# Fitting a helical minibinder to a bacterial four-helix bundle protein

A surface that mixes charged, polar and oily groups poses a chemical problem for any binder. Covering hydrophobic side chains is generally favorable, but polar groups covered along with them lose their water and need new partners. The site considered here, on a bacterial four-helix bundle protein, is such a mixture, with lysines, glutamates and glutamine lying near aromatic rings.

Target sequence: MSGKRFEEMEVWQMAQDIAFSVYSDFKEVRDYGFCDQIKRAAVSVSNNVAEGAERQTPADFARFLDIAKGSCGEVRSMYYLAVKLGFVEPSIAELRCAHCESISKQLAGFAKYLRK

Starting binder, 67 residues: MTLEETIKRLEDELDELIGIRQVHQFLLRAYPDDEEASAEHRKDIAELTVEIAEYEAALEILYALAQ

Co-folded model of the target and the binder:
């Protein structure tokens, strides 16, 4: 009955939370192309963690965590642009970027251990 | 090194340790029938949890100094 449950991973839960925040922050923003891109990047963070956890080898798992980390960087990059475009308050973007950085560091630690 | 730089460094190190602890937590759940590996994972989780708490305590002090 025990099994791999990515839902119990703190970093997956944090990635779900950042995706929720992206949907909330951009709810009233009318640039649909921008919003579609940042939402897809945000969803990709948690989805790649989940897909990696379902893989059969530690090397595959680590590779998907690297992809998740890349998507997390994309979200952070897009928040900097969102501030310049006036889509989000700088203080909100600062909080979101800090969360992305924490997720990114936890993913790196996880992947590093898997590759030892 | 400034107070802000020190805080950032400790935050990064804390996050890395939390990531490593999550590997052990995941493996413990995924392979519960391997009793020897499970014992090692529990030991690593306990040691990492103590280390994480030490980082959290240090950061709490540094945050208070930064106010």
């Amino acid at each position: 009955m025990s099994g791999k449950r990515f839902e119990e991973m703190e970093v997956w839960q944090m990635a779900q939370d950042i995706a929720f925040s992206v949907y909330s922050d951009f709810k009233e923003v009318r640039d649909y192309g921008f919003c579609d891109q940042i939402k897809r990047a945000a969803v990709s963070v948690s989805n790649n963690v989940a897909e990696g956890a379902e893989r059969q080898t530690p090397a595959d798992f680590a590779r998907f965590l690297d992809i998740a980390k890349g998507s997390c960087g994309e979200v952070r990059s897009m928040y900097y642009l969102a501030v310049k475009l006036g889509f989000v308050e700088p203080s909100i973007a600062e909080l979101r970027c800090a969360h992305c950085e924490s997720i990114s560091k936890q993913l790196a630690g996880f992947a590093k251990y898997l590759r030892k | 090194m400034t107070l802000e730089e020190t805080i950032k460094r400790l935050e990064d190190e804390l996050d890395e340790l939390i990531g490593i602890r999550q590997v052990h937590q995941f493996l413990l759940r995924a392979y519960p029938d391997d009793e020897e590996a499970s014992a090692e994972h529990r030991k690593d989780i306990a040691e990492l949890t103590v280390e994480i708490a030490e980082y959290e305590a240090a950061l709490e002090i540094l945050y208070a100094l930064a106010q």

The binder meets the target mainly through its first helix. Each round makes one replacement in the working design, meaning the best design so far, and compares the result with it. All structures and binding outcomes here are computational predictions, not measurements, and would need testing by experiment.

## Round 1: E16D

With E16D, the binder ranks far lower than the starting design. Glu16, in its first helix, forms a salt bridge with target Lys112, while the Asp16 variant cannot be placed reliably on the target. Aspartate keeps the charge but holds it closer to the backbone and is a poorer helix former. Either might matter, though no new contacts are available to settle the cause. Glu16 stays.

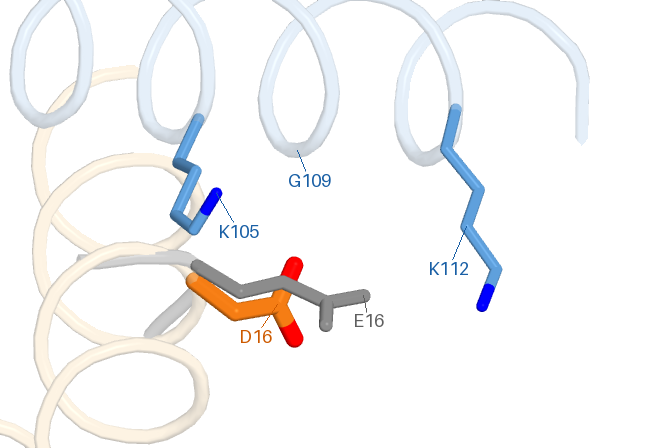
E16D beside target Lys105, Gly109 and Lys112, with the old side chain in gray, the new one in orange and target residues in blue. The close-ups each come from a single predicted structure, whose polar contacts are dashed; the description keeps to bonds found in a majority of the models.

## Round 2: I20Y

The replacement I20Y is predicted to impair binding. Binder Ile20 rests against target Gly109, and tyrosine keeps that contact while also reaching target Tyr113. Because glycine has no side chain, the helices can approach closely here, and a large rigid ring may be awkward to accommodate. An added contact need not mean a better fit, and the working design keeps Ile20.

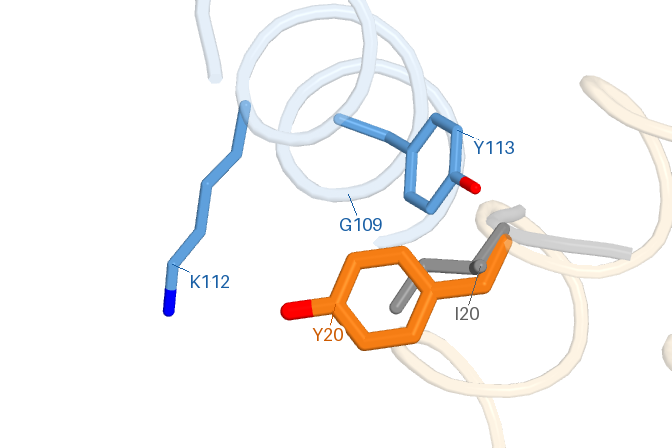
I20Y with target Gly109, Lys112 and Tyr113.

## Round 3: D12G

D12G gives a better predicted binder. Asp12, in the binder's first helix, lies against target Lys105 without forming a salt bridge, and glycine hardly reaches that lysine. The contacts do not explain the gain, especially as glycine usually destabilizes a helix. Possibly the aspartate loses water at the interface and gets little in return. Gly12 enters the working design.

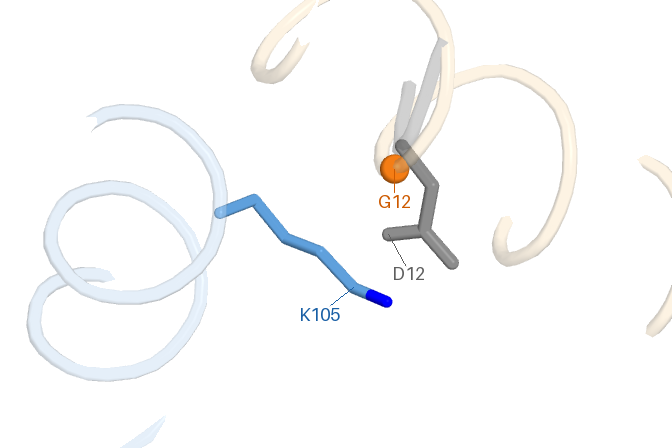
D12G next to target Lys105.

## Round 4: G19A

Adding a methyl group through G19A makes the design rank far lower. Binder Gly19 only grazes target Gln106, Gly109 and Phe110, yet with alanine there is no dependable model of the complex. The likely reading is that the binder's backbone passes so close to the target that even a methyl has no room. Gly19 is retained.

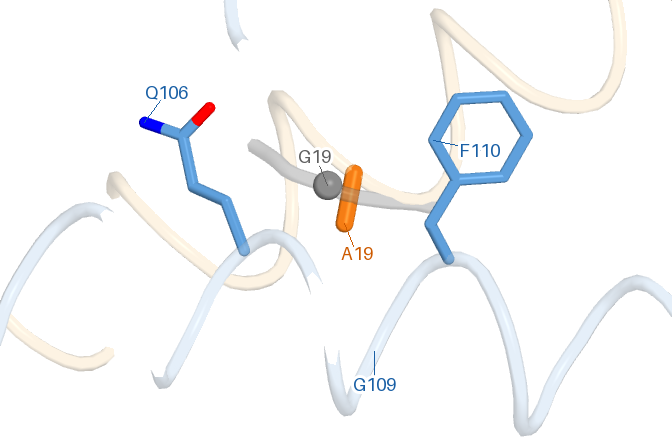
G19A facing target Gln106, Gly109 and Phe110.

## Round 5: Q22Y

Predicted affinity is much lower with Q22Y. Binder Gln22 hydrogen-bonds to the backbone of target Glu10 and Val11 and also to target Gln106, while lying against target Phe110. It thus links parts of the target that are distant in sequence. The tyrosine variant finds no convincing binding position, plausibly because its ring is too large and cannot reproduce the amide's arrangement of donor and acceptor. Gln22 stays.

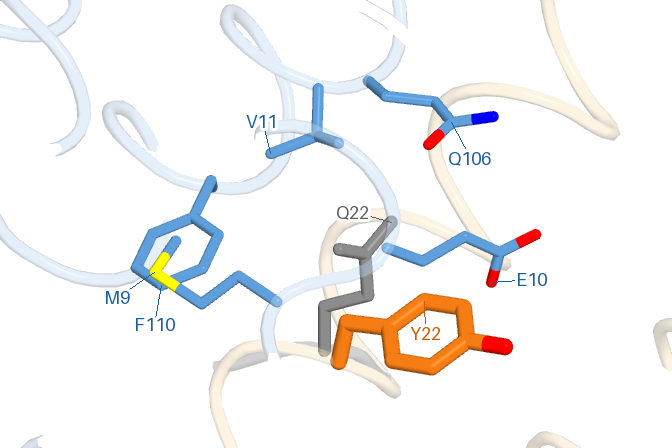
Q22Y laid onto the earlier design's pose, among target Met9, Glu10, Val11, Gln106 and Phe110.

## Round 6: H24N

H24N is predicted to improve binding greatly. Binder His24 simply leans on target Tyr113, whereas asparagine keeps the packing and adds a hydrogen bond to that tyrosine. Next door, binder Val23 gains contact with target Leu114. The smaller amide probably offers better hydrogen-bond geometry than the imidazole ring and may let the helix settle closer. Asn24 is carried forward with Gly12.

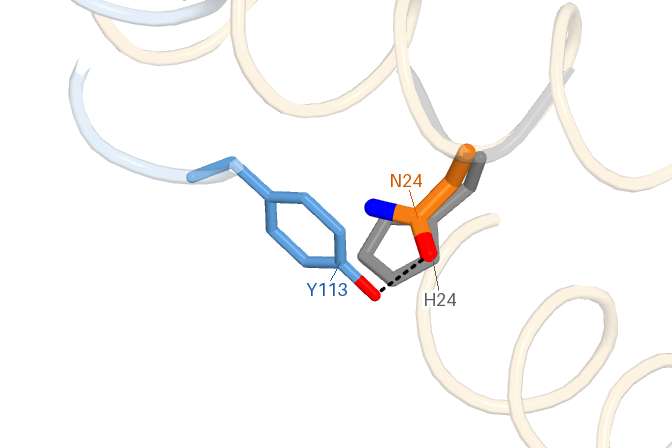
H24N beside target Tyr113.

## Round 7: V23A

The V23A variant ranks higher than the working design. Binder Val23 touches the hydrophobic cluster of target Phe110, Tyr113 and Leu114. Alanine keeps the aromatic contacts and gives up the leucine, while binder Ile20 now reaches target Tyr113. Trimming the branched side chain may ease a crowded spot, and alanine's strong preference for helices could help too. Ala23 joins the working design.

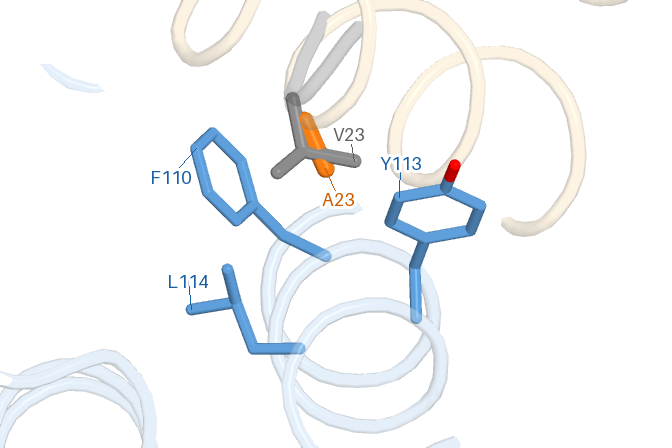
V23A against target Phe110, Tyr113 and Leu114.

## Round 8: I20V

I20V leaves predicted affinity about the same. Valine covers target Gly109 and Tyr113 just as isoleucine does, and binder Gln22 picks up packing against target Val11. Both side chains at position 20 are branched and hydrophobic, so isoleucine's extra carbon appears to contribute little. With no clear gain, Ile20 remains.

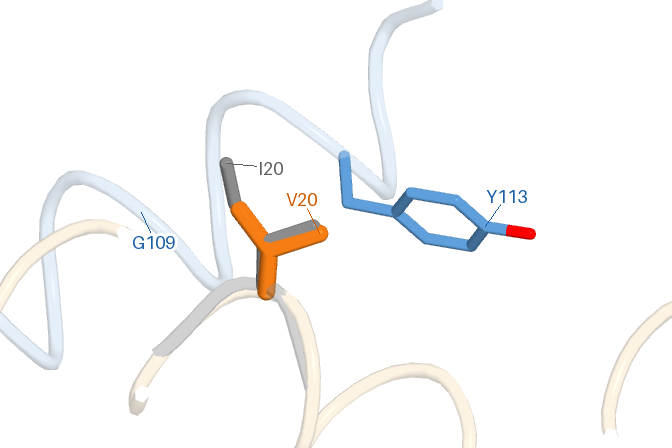
I20V with target Gly109 and Tyr113.

## Round 9: G19W

G19W yields a far poorer predicted binder. Where binder Gly19 skims target Gln106, Gly109 and Phe110, there is now the largest of the side chains, and no trustworthy complex emerges. Tryptophan can bury much surface if a pocket receives it, but here it presumably runs into the target helix. The replacement is dropped.

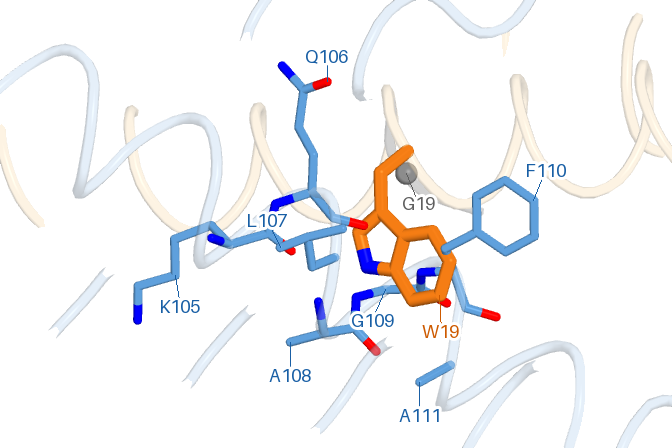
G19W laid onto the earlier design's pose, with target residues Lys105 through Ala111.

## Round 10: I20Q

With I20Q, the ranking is essentially unchanged. Glutamine stays on target Gly109 but loses isoleucine's contact with target Tyr113, which gains a hydrogen bond from Asp44 in the binder's second helix. These changes may offset each other. Position 20 seems to accept polar and nonpolar side chains of moderate size, consistent with bulk being the difficulty for tyrosine. Ile20 is kept.

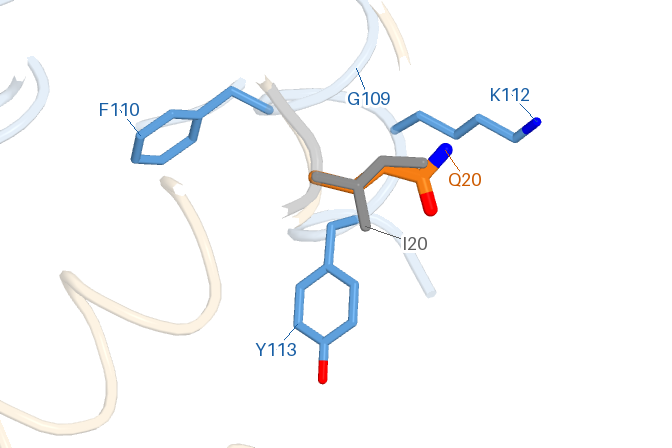
I20Q near target Gly109, Phe110, Lys112 and Tyr113.

## Round 11: F26D

F26D is predicted to impair binding severely. Binder Phe26 nestles among target Met9, Ala53, Phe61 and Phe110. Aspartate loses Ala53 and Phe61, and although it hydrogen-bonds to the backbone of target Glu10 and Val11, it brings its negative charge close to that of Glu10.

The whole binder also shifts. Its Asp15 leaves target Ser102 and forms a salt bridge with target Lys105, and its Lys8 parts from target Glu101. The new polar contacts apparently cannot repay the lost hydrophobic burial and the charge repulsion. Phe26 stays.

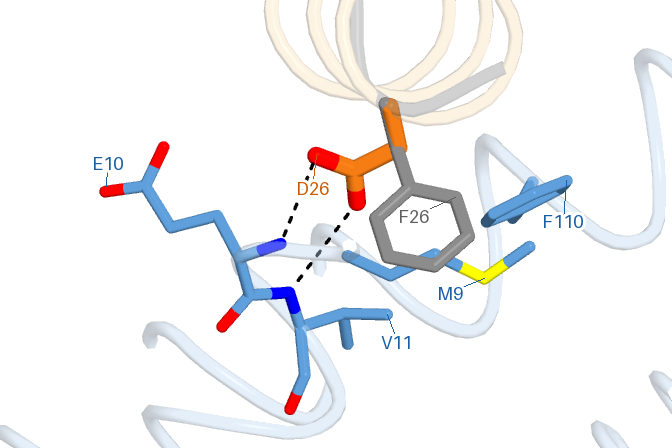
F26D, with the old binder laid onto the new pose, beside target Met9, Glu10, Val11 and Phe110.

## Round 12: G19L

The design carrying G19L ranks far lower. Glycine's faint contacts with target Gln106, Gly109 and Phe110 give way to a complex too uncertain to interpret. Leucine favors helices and would ordinarily suit a neighboring phenylalanine, so the result again suggests a shortage of space. The working design keeps Gly19.

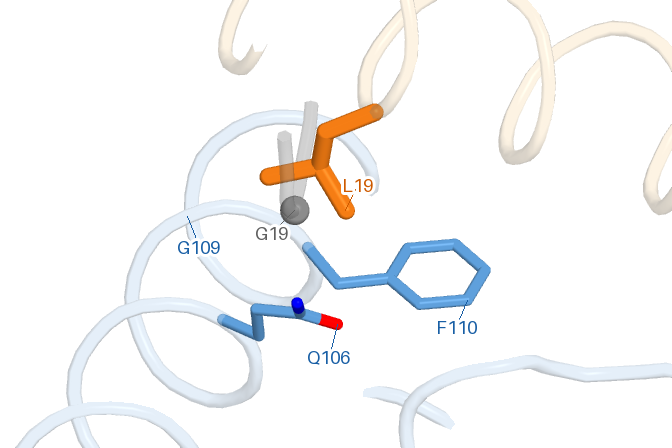
G19L opposite target Gln106, Gly109 and Phe110.

## Round 13: E16W

E16W makes little difference to predicted binding. The salt bridge to target Lys112 disappears, and the indole instead lies across target Lys105, Ala108, Gly109 and Lys112. Binder Phe26 also loses touch with target Met9. Lysine's long hydrocarbon stem can support a ring, so packing may substitute for charge pairing. The bridge is evidently replaceable, which suggests that its loss alone does not account for E16D. Glu16 is retained.

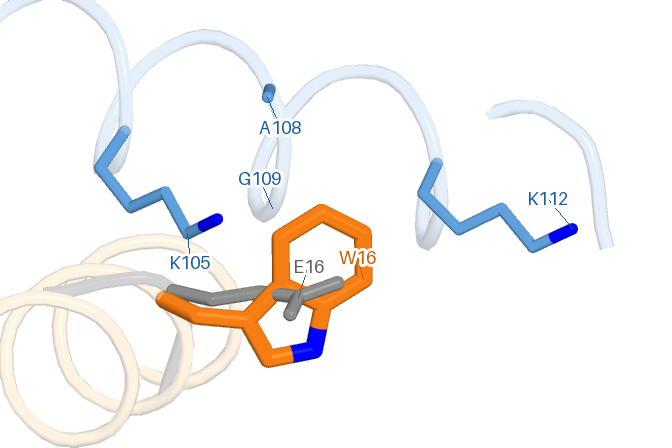
E16W with target Lys105, Ala108, Gly109 and Lys112.

## Round 14: A30Q

A30Q ranks about level with the working design. Ala30, late in the binder's first helix, has no lasting contact with the target. Glutamine reaches the target's N-terminal segment, hydrogen-bonding to the backbone of Lys4 and to Arg5, against which it also rests. At an interface edge, such bonds may only just repay the cost of displacing water and ordering flexible groups. Ala30 stays.

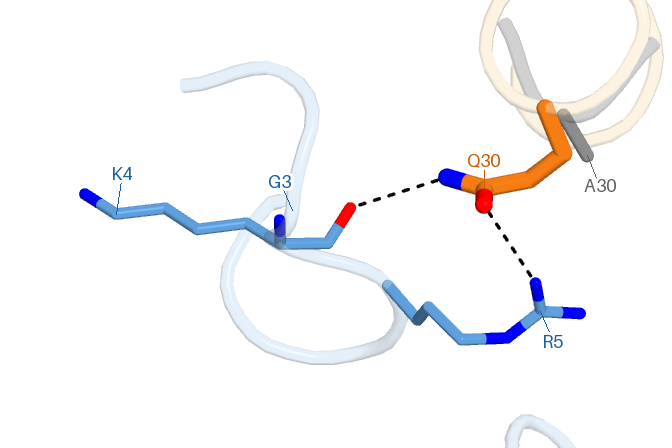
A30Q near target Gly3, Lys4 and Arg5.

## Round 15: K8R

Predicted affinity holds roughly steady with K8R. Binder Lys8 forms a salt bridge with target Glu101, whereas arginine, despite having the same charge, finds no consistent partner. Elsewhere, binder Gln22 gains packing with target Val11, and binder Tyr31 hydrogen-bonds to target Lys4. Either this outlying bridge is worth little or the other contacts compensate. Lys8 remains.

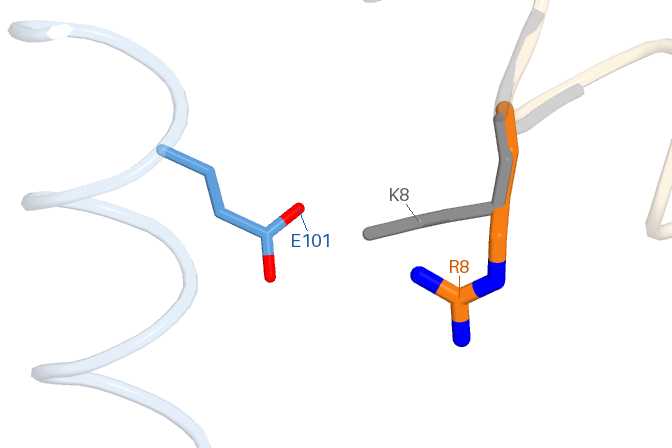
K8R and target Glu101.

## Round 16: G19F

G19F produces a much poorer predicted binder. Glycine brushes past target Gln106, Gly109 and Phe110, but the phenylalanine variant has no credible placement. Alanine, leucine, tryptophan and phenylalanine now share this outcome despite their range of sizes, which implies that the position needs the absence of a side chain. Gly19 is kept.

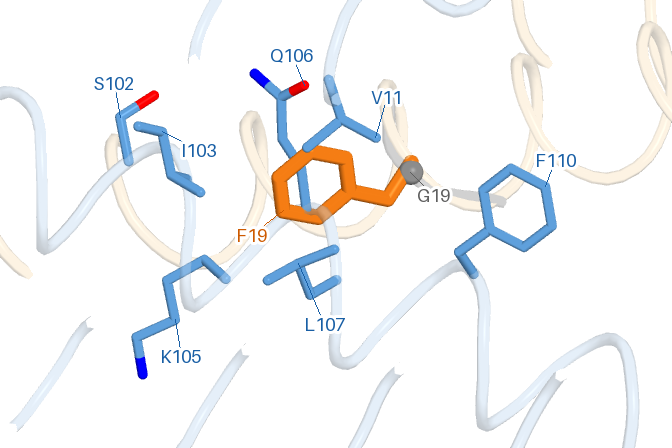
G19F laid onto the earlier design's pose, with target residues including Val11, Ser102, Gln106 and Phe110.

## Round 17: E16Y

The E16Y variant is a comparable predicted binder to the working design. Tyrosine trades the salt bridge for packing against target Ala108, Gly109 and Lys112. As with tryptophan, binder Gln22 gains contact with target Val11 while binder Phe26 loses target Met9. An aromatic ring again looks like an even exchange for the charge pair, and Glu16 stays.

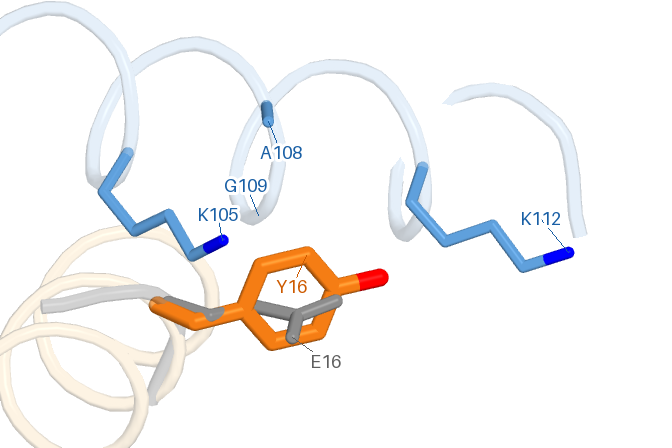
E16Y alongside target Lys105, Ala108, Gly109 and Lys112.

## Round 18: Q22L

Q22L lowers predicted affinity. Leucine fits against target Met9, Val11 and Phe110 but cannot make glutamine's hydrogen bonds to target Gln106 or the backbone of Glu10 and Val11. Nearby packing rearranges, with binder Ala23 and Phe26 reaching target Leu114, while contacts with target Ala53 and Gly109 and the bridge to Glu101 are lost. Leucine probably covers polar groups without satisfying them, though it does less harm than the bulkier tyrosine. Gln22 is retained.

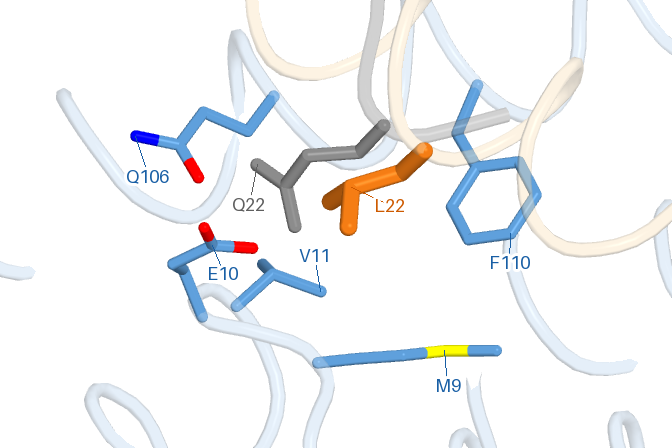
Q22L among target Met9, Glu10, Val11, Gln106 and Phe110.

## Round 19: I18Y

I18Y has no appreciable effect on the ranking. Isoleucine and tyrosine both lie against target Gln106, and binder Tyr31 gains contact with target Lys4. The larger ring finds no new partner of its own, suggesting that this position has spare room but little more to grip. Ile18 stays.

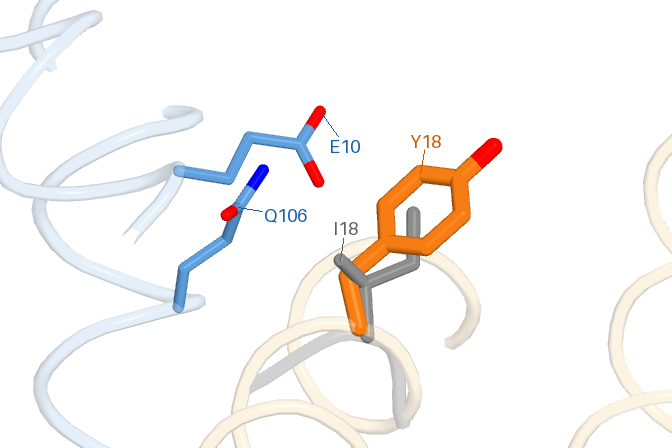
I18Y beside target Glu10 and Gln106.

## The resulting design

The best design overall is the working design from round 7, carrying D12G, H24N and V23A. It ranks far higher than the starting binder, and its interface is predicted with confidence.

Final sequence: MTLEETIKRLEGELDELIGIRQANQFLLRAYPDDEEASAEHRKDIAELTVEIAEYEAALEILYALAQ

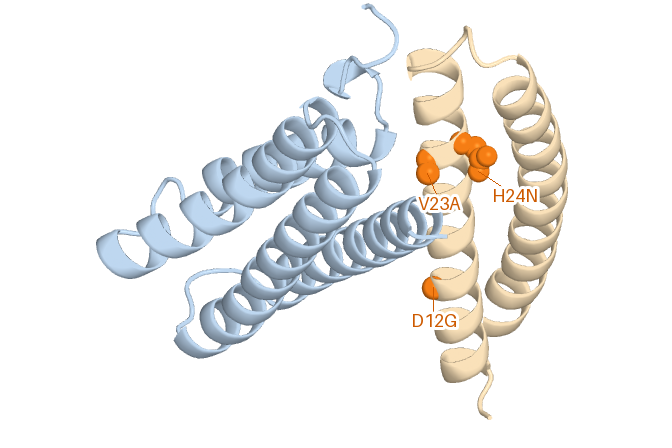
The whole final complex, with the target in pale blue, the binder in pale orange and the replacements D12G, V23A and H24N as orange spheres.

## What this target wants from a binder

The predictions favor a helix that lies very close to the target around Gln106, Gly109 and Phe110. That means glycine at binder position 19, whose sparse contacts conceal its importance, and alanine in preference to valine at 23. Glycine is also preferred to aspartate at 12, for less clear reasons.

Around that close approach, the models favor glutamine at binder position 22 to hydrogen-bond to target Gln106 and the backbone of Glu10 and Val11, asparagine at 24 to hydrogen-bond to target Tyr113, and phenylalanine at 26 to cover the hydrophobic patch of target Met9, Ala53, Phe61 and Phe110. Binder Asp15, Leu27, Arg29 and His41 also contact the target in the final model, but their contributions are untested.

Binder positions 8, 16, 18, 20 and 30 each tolerate some change without a predicted gain. The choices to avoid are any side chain at 19, aspartate at 16 or 26, a bulky ring like tyrosine's at 20, and replacements that remove the amide at 22. For this site, the predictions reward close fit and well-placed hydrogen bonds more than added bulk.